# An antibody Fv against a cyanobacterial DUF2809 protein

The surface covered by this antibody Fv was formed by several helices and the loops joining them, with aromatic and aliphatic patches interspersed with charged side chains. It belonged to a DUF2809 domain-containing protein from Cyanophyceae. All structures and binding effects described here were computed, not measured.

Target sequence: MQLNIKVYRYWLYGSLIVIVPLGMATKFYRGWGEWWINDYAGGILYEILWMILVALAWPKLRLWKVAIAVFLFTSFLEILQLWHPPLLQALRSTLLGKLILGTTFVGWDFPHYAIGCGLGWLALYRLQKALTHS

Starting Fv: VH: QVQLQESGPGLVKPSETLSLTCSVSGASIDYSDLIWIRQPAGKGLEWIGRFTEYAPPTYNPSLRSRVTMSVDTSKNQFSLKLTSVTAADTAVYYCARLVIPLFRSGREEYWGQGTLVTVSS VL: DIQMTQSPATLSASVGDRVSITCRASQSVFFGLAWYQQKPGKAPKLLIYKAHILQSGVPSRFSGSGSGSEFTLTISSLQPDDFAIYYCQQDFITPYTFGQGTKVEIK

Backbone model:
């Protein structure tokens, strides 16, 4: 009962096509709950995005390891936002740099990162289970 | 350097329409929250409304029937119109621009210097 | 509309003092609260958003705390540049509303 890596990657690419526009859309939502959706829903989706990217690069890596690695990586990036050397500020001036490095430390992001990793783990677990004949 | 500047008549007669324009330099107003706030002399701040191009504009209910916001992206400007003004509408009017970074937390907020509009005959 | 009530209305303090300003909302705004500083003839300047997040470029002596309906802005060691009027604003539900302001002045 082996996971078909090609099919798994196919679904992971499909998931990127969904998650990226959804993450961008959280910043444009205006209505009830916008205060949370604009600031924190994006962080949850950011973690899921990173889990998909890591799974694409290492599709055989155990999902709990992916979740922990992503949480630790993004937590490091969050703390790194407190540090403002010229090189990092130059990178942060680009769109990609803002998406990856960010610009503002928010302590409340850590619980939301944990939620995102949990939801990402569950989603990838269900996908792998669905793609494995049992 | 992002700068906002309000412009318009400093004096408006009662019952006429107050019209202000905010000019933005140093950045595009596309995909931004465009905001007007006012402050009567020696008093607190009153939020007037928010315009976004990707959602319906939101106005303060106390002003909703008299207020209209518009945007001219070719001039990188946004405007406020307040109809049927009275002396109670005399205030300093501020424009502001808010940007929320994609995917990450943060907030970029820029204010104009303010312009006094007096409603008097 | 959510009413925002600040206390005290006026606060007299000396340079180096620790000062605190309280803001109370008429209903829960969770963490949707901002603090602004305004000096005469100038636009308000954002200090704190989401109740506790320090805006870039704001000195670390400013801090915010609280959630729900009661919030506090604290200046750990008051400086000459800090004598101004401070406003809280809820940005949880439109219309966004401001407190009436707290004037911090020299004792």
């Amino acid at each position: 009962m082996q996971l078909n890596i090609k099919v798994y990657r196919y679904w992971l690419y499909g998931s990127l096509i969904v998650i990226v526009p959804l993450g961008m859309a959280t910043k444009f939502y205006r209505g009830w709950g916008e205060w949370w959706i604009n600031d924190y829903a994006g962080g949850i989706l950011y973690e899921i995005l990173w889990m998909i990217l890591v799974a694409l690069a290492w599709p055989k890596l155990r999902l709990w390891k992916v979740a922990i690695a992503v949480f630790l990586f993004t937590s490091f990036l969050e703390i790194l936002q407190l540090w403002h050397p010229p090189l990092l500020q130059a990178l942060r001036s680009t769109l990609l740099g803002k998406l990856i490095l960010g610009t503002t430390f928010v302590g409340w992001d850590f619980p939301h990162y944990a939620i995102g990793c949990g939801l990402g783990w569950l989603a990838l677990y269900r996908l792998q289970k669905a793609l494995t004949h049992s | 350097q992002v700068q906002l500047q309000e412009s318009g008549p400093g004096l408006v007669k009662p019952s006429e329409t107050l019209s202000l324009t905010c000019s933005v330099s140093g950045a595009s107003i596309d995909y931004s929250d465009l905001i007007w706030i006012r402050q009567p002399a020696g008093k607190g701040l009153e939020w007037i409304g928010r315009f976004t191009e990707y959602a319906p504009p939101t106005y303060n209910p106390s002003l909703r029937s008299r207020v209209t916001m518009s945007v001219d992206t070719s001039k990188n400007q946004f405007s406020l119109k307040l109809t049927s003004v009275t002396a109670a509408d005399t205030a300093v009017y501020y424009c502001a621009r808010l940007v929320i970074p994609l995917f990450r937390s943060g907030r970029e907020e820029y204010w104009g210097q303010g312009t006094l509009v007096t409603v008097s005959s | 509309d959510i009413q925002m009530t600040q206390s005290p209305a006026t606060l007299s303090a000396s340079v180096g003092d620790r000062v605190s300003i309280t803001c109370r909302a008429s209903q829960s705004v969770f963490f949707g609260l901002a603090w602004y500083q305004q000096k005469p003839g100038k636009a308000p300047k954002l200090l704190i958003y989401k109740a506790h997040i320090l805006q870039s470029g704001v000195p670390s002596r400013f801090s915010g705390s609280g959630s729900g309906s009661e919030f506090t802005l604290t200046i750990s060691s008051l400086q000459p540049d800090d004598f101004a009027i401070y406003y809280c604003q809820q940005d949880f539900i439109t219309p966004y509303t401001f407190g009436q302001g707290t004037k911090v002045e020299i004792k």

Numbering runs sequentially along each chain, with antibody residues marked heavy or light. Each variant was built on the incumbent, the best design up to that point, and compared with it.

## The heavy CDR3 loop and its neighbours

The first variant swapped heavy alanine 55 to glycine, leucine 102 to phenylalanine and glycine 106 to tyrosine, plus light phenylalanine 31 to arginine. It ranked about level with the starting design, which remained the incumbent. In CDR3, heavy Phe102 kept target Met24 but traded Lys27 for Leu99, and heavy Tyr106 reached target Lys98. Light Arg31 still lay against target Trp108, while heavy position 55 made no lasting contact.

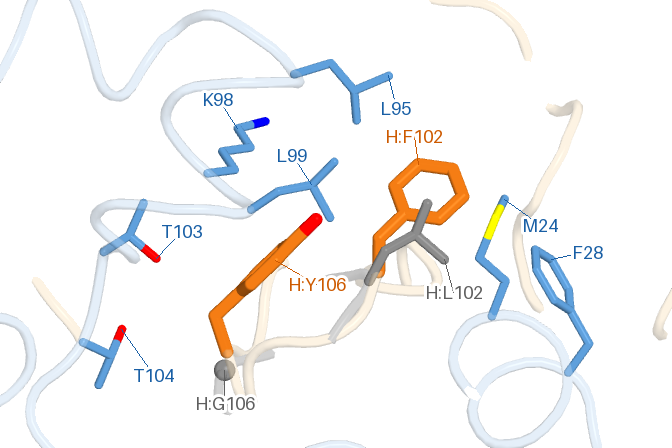
Heavy leucine 102 to phenylalanine and glycine 106 to tyrosine near target Met24, Lys98 and Leu99, with old side chains gray, new ones orange and target residues blue. These views use one predicted model apiece and draw its polar contacts as dashes; the text goes by what most predictions agree on, which may be fewer bonds.

Heavy tyrosine 54 to asparagine and arginine 104 to lysine came next, with light lysine 50 to aspartate and aspartate 91 to tyrosine. Predicted affinity decreased, and no reliable pose emerged. Heavy Arg104 had paired with target Glu78 and hydrogen-bonded to Tyr46, Tyr113 and the backbone, a network lysine could probably reproduce only in part. Heavy Tyr54 had covered target Phe28, and light Lys50 had paired with target Asp39, so blame could not be assigned.

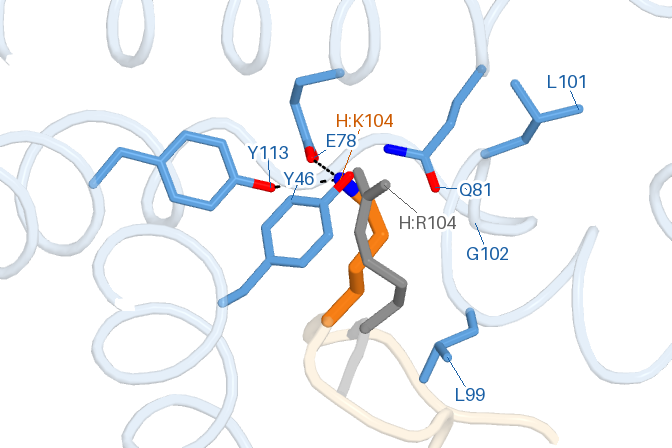
Heavy arginine 104 to lysine, with target Tyr46, Glu78 and Tyr113.

Swapped alone, heavy arginine 104 to methionine ranked worse, again without a dependable pose. Methionine is long and flexible but has neither charge nor side-chain hydrogen-bond donors, suggesting that arginine's polar tip mattered in this arrangement.

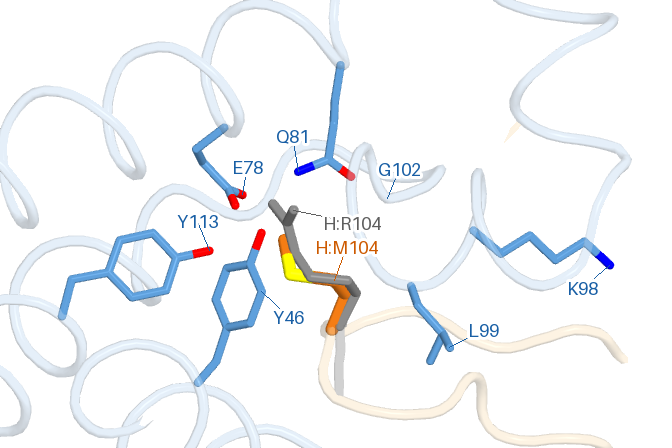
Heavy arginine 104 to methionine, with target Tyr46, Glu78 and Tyr113.

Another variant combined heavy threonine 52 to glycine and serine 105 to alanine with light histidine 52 to tyrosine and phenylalanine 92 to valine. It ranked lower and could not be placed with confidence. Heavy Ser105 had hydrogen-bonded to target Asp109 and the Asp39 backbone through a hydroxyl that alanine lacks. The other swaps altered residues touching target Arg30, Trp108 and Trp35, and any might have contributed.

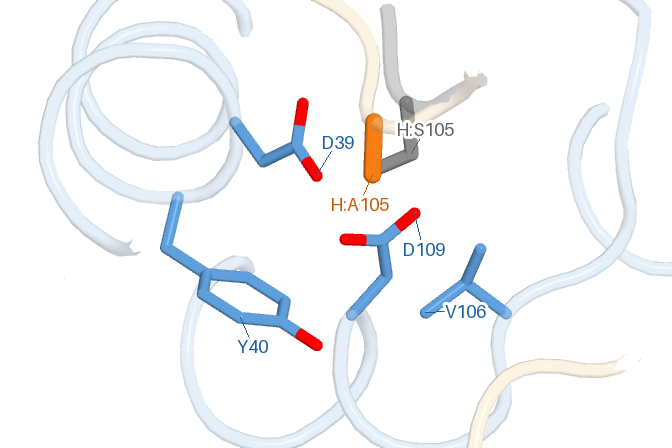
Heavy serine 105 to alanine, with target Asp39, Val106 and Asp109.

Heavy arginine 50 to glycine, isoleucine 100 to proline and phenylalanine 103 to leucine, together with light phenylalanine 92 to aspartate, were expected to reduce affinity. The pose was unresolved. The original side chains had supplied a salt bridge to target Glu34 and packing against Lys27, Trp35 and the hydrophobic patch around Tyr46 and Leu99. Their separate effects remained unknown.

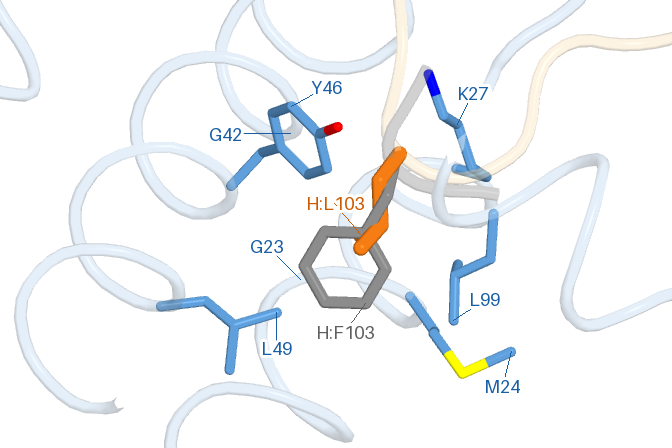
Heavy phenylalanine 103 to leucine, with target Met24, Tyr46 and Leu99.

## The rim and the charged contacts

Heavy threonine 58 to glutamate and light glutamine 55 to alanine left predicted affinity essentially unchanged. Neither CDR2 position held a steady contact with the target before or after.

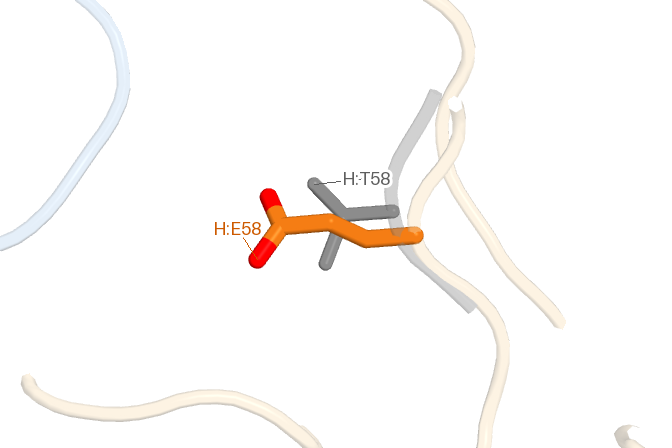
Heavy threonine 58 to glutamate, with no target residue near enough to draw.

Heavy tyrosine 31 to tryptophan and arginine 104 to tyrosine were then joined by light phenylalanine 30 to isoleucine and lysine 50 to tyrosine. The ranking hardly moved, although the pose shifted. Heavy Trp31 and light Ile30 kept their respective partners, target Phe28 and Trp35. Heavy Tyr104 lay against target Leu95 and Lys98, light Tyr50 met target Trp35 and Tyr40, and heavy Arg107 took over the salt bridge to target Asp39. These new contacts may have compensated for the lost arginine network.

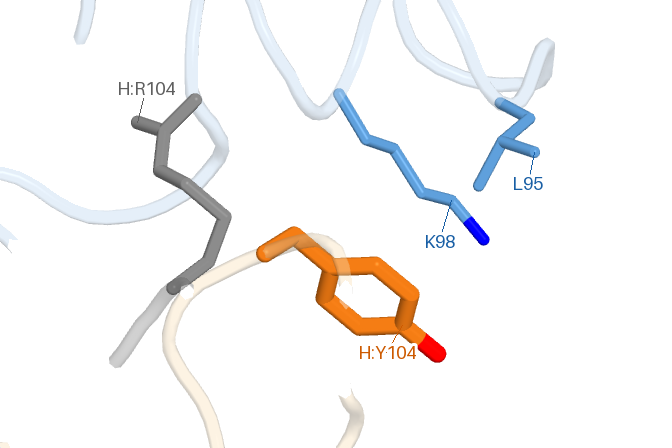
Heavy arginine 104 to tyrosine near target Leu95 and Lys98, with the old binder laid onto the new pose.

A variant with heavy tyrosine 31 to phenylalanine and arginine 50 to serine also ranked about the same. Heavy Phe31 covered target Phe28 without needing a hydroxyl. Heavy Ser50 gave up the salt bridge to target Glu34 but also removed a positive charge beside target Arg30, and the two effects may have offset each other.

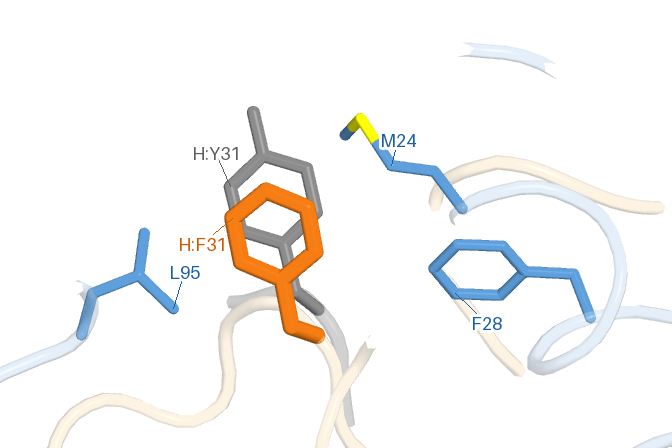
Heavy tyrosine 31 to phenylalanine near target Phe28, with the old binder laid onto the new pose.

Heavy leucine 102 to phenylalanine and arginine 104 to glycine, with light phenylalanine 30 to arginine and lysine 50 to glycine, ranked far worse. No credible pose was found. Heavy Phe102 had been tolerated earlier, so suspicion fell on the glycines, which stripped away the partners of target Glu78 and Asp39, and on the charge introduced beside target Trp35.

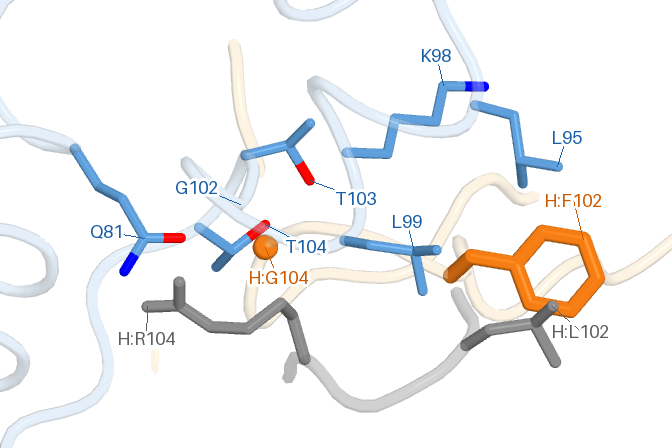
Heavy arginine 104 to glycine and leucine 102 to phenylalanine, laid onto the earlier pose near target Leu95, Leu99 and Gly102.

## The threonine loop and the acidic patches

Heavy glycine 106 to alanine increased predicted affinity and became the incumbent. Glycine had only grazed target Asp39 and Thr104, whereas alanine made backbone hydrogen bonds to target Thr103 and Thr104. A methyl group restricts backbone freedom and may have settled CDR3 into a suitable shape. The bulkier tyrosine, tried amid other swaps, had not formed these bonds.

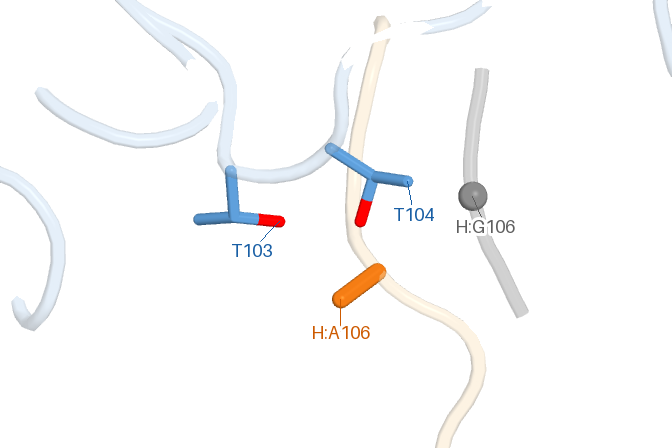
Heavy glycine 106 to alanine, with target Thr103 and Thr104.

On this new background, heavy tyrosine 54 to phenylalanine and light lysine 50 to glutamate made little difference to the ranking and were not retained. The heavy-chain ring still covered target Phe28. Light Glu50 replaced a salt bridge with a like charge near target Asp39, and heavy Arg104 lost target Glu78 and Tyr113 while gaining Val106 and the Asp39 backbone. The contacts did not explain why this cost so little.

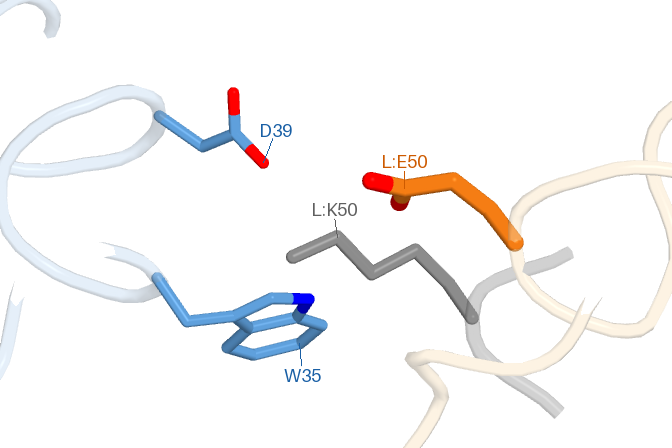
Light lysine 50 to glutamate, with target Trp35 and Asp39.

With heavy arginine 50 to leucine, predicted affinity decreased sharply and the pose became uncertain. The salt bridge to target Glu34 was no longer possible, but serine had forfeited it harmlessly in an earlier background. A branched hydrophobic group may have suited the charged surroundings of target Arg30 and Glu34 less well than a small polar one.

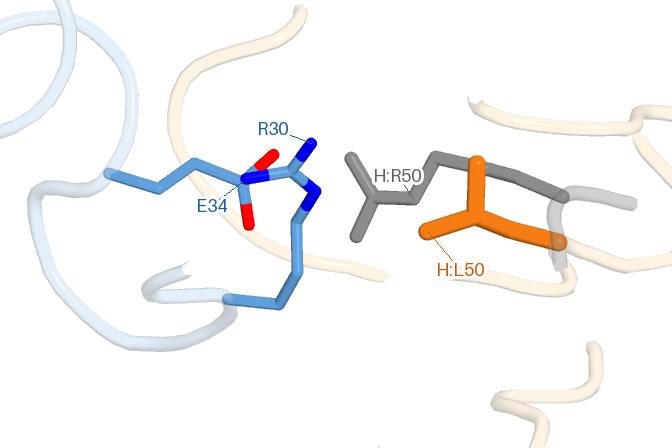
Heavy arginine 50 to leucine, with target Arg30 and Glu34.

## The hydrophobic patch at the CDR3 tip

Heavy phenylalanine 103 to proline, paired with light phenylalanine 31 to glutamine, ranked higher, and both swaps were carried forward. In the preceding incumbent, heavy Phe103 had touched only target Leu99. Proline reached Met24 as well, and neighbouring heavy Arg104 gained hydrogen bonds to the backbone of target Leu99 and Leu101. Light Gln31 preserved the packing against target Trp35 and Trp108. Proline may have organized the loop tip, although neither swap was tested alone.

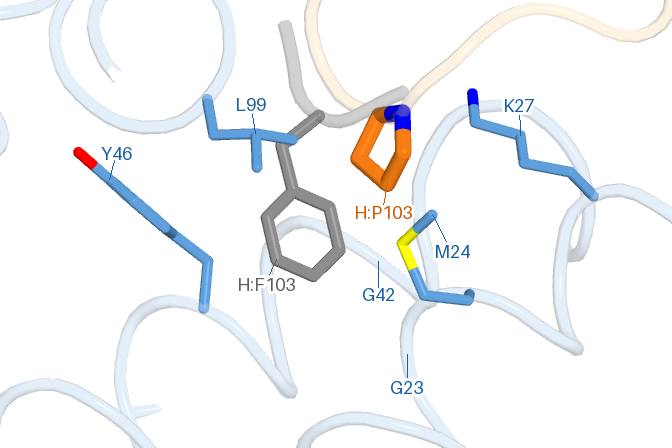
Heavy phenylalanine 103 to proline, with target Met24, Tyr46 and Leu99.

Heavy threonine 52 to glutamate with proline 103 to tyrosine ranked much lower and yielded no trustworthy pose. Threonine had rested against target Arg30, and offering that residue an opposite charge did not rescue the pair. Tyrosine may have disturbed the loop or brought a hydroxyl into the hydrophobic patch.

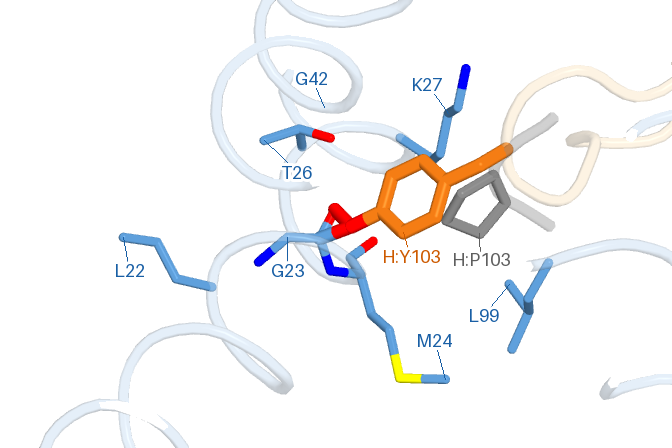
Heavy proline 103 to tyrosine, with target Met24, Lys27 and Leu99.

## The light chain and the tryptophan-rich edge

Heavy valine 99 to proline accompanied light phenylalanine 92 to asparagine, isoleucine 93 to threonine and tyrosine 96 to histidine. The combination was expected to enhance affinity and became the incumbent. Light Phe92 had simply leaned on target Trp35. Asparagine kept that contact and added hydrogen bonds to Trp35 and the Gly33 backbone. Light His96 gave up tyrosine's hydrogen bond to target Glu34, light Thr93 brushed target Trp32, and heavy position 99 stayed out of steady contact. Asparagine's amide was a plausible but unisolated source of the gain, as valine and aspartate, both tried in lower-ranking combinations, lack side-chain donors.

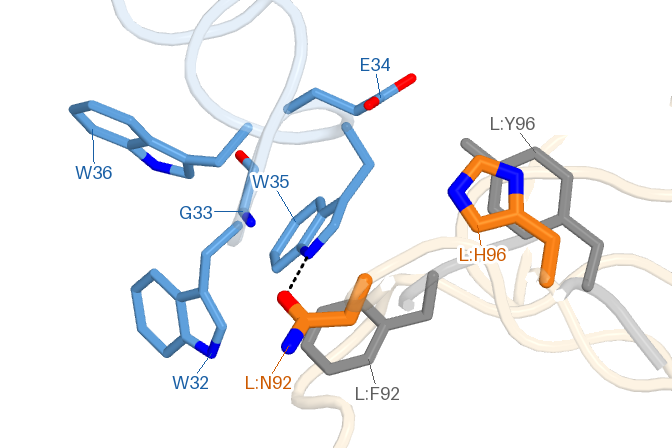
Light phenylalanine 92 to asparagine and tyrosine 96 to histidine, with target Gly33, Glu34 and Trp35.

Light valine 29 to isoleucine had no appreciable effect on predicted affinity and was not kept. Both side chains only skimmed target Trp35.

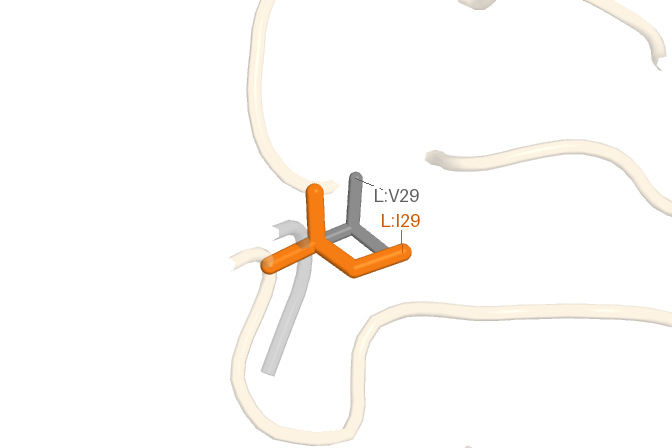
Light valine 29 to isoleucine, with no target residue near enough to draw.

## The interface as a whole

The best design carried heavy Pro99, Pro103 and Ala106 with light Gln31, Asn92, Thr93 and His96. It ranked far better than the start, and its interface was predicted with moderate confidence.

Final Fv: VH: QVQLQESGPGLVKPSETLSLTCSVSGASIDYSDLIWIRQPAGKGLEWIGRFTEYAPPTYNPSLRSRVTMSVDTSKNQFSLKLTSVTAADTAVYYCARLPIPLPRSAREEYWGQGTLVTVSS VL: DIQMTQSPATLSASVGDRVSITCRASQSVFQGLAWYQQKPGKAPKLLIYKAHILQSGVPSRFSGSGSGSEFTLTISSLQPDDFAIYYCQQDNTTPHTFGQGTKVEIK

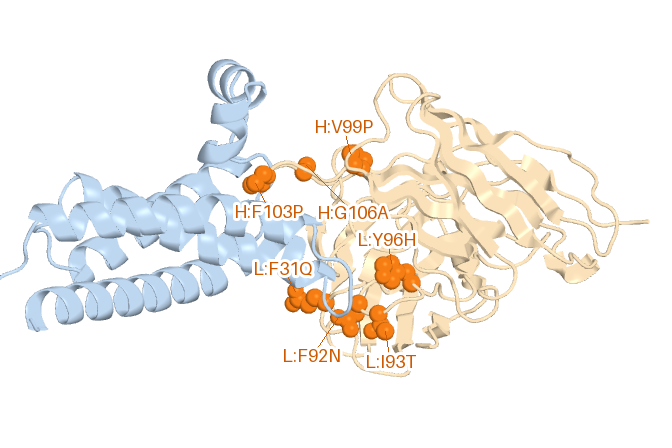
The final complex, with the target pale blue, the binder pale orange and side chains differing from the start as orange spheres.

The predictions favored a compact, probably stiffer heavy CDR3, with alanine at 106, proline at 103 against target Met24 and Leu99, and arginine at 104 bonding to target Tyr113 and the backbone from Leu99 to Leu101. Aromatic rings at heavy 31 and 54 suited target Phe28, while heavy Asp33 and Arg50 complemented target Arg30 and Glu34. On the light chain, they favored hydrogen-bonding groups that could also pack against tryptophan: Asn92 at target Trp35 and His52 at target Trp108. Light position 31 accepted varied side chains, and the salt bridge from light Lys50 appeared dispensable.

The clearest swaps to avoid were methionine at heavy 104 and leucine at heavy 50, each of which lowered predicted affinity alone. Lysine or glycine at heavy 104, leucine or tyrosine at heavy 103, and replacements for heavy Thr52 or Ser105 were disfavored only in combination with other swaps.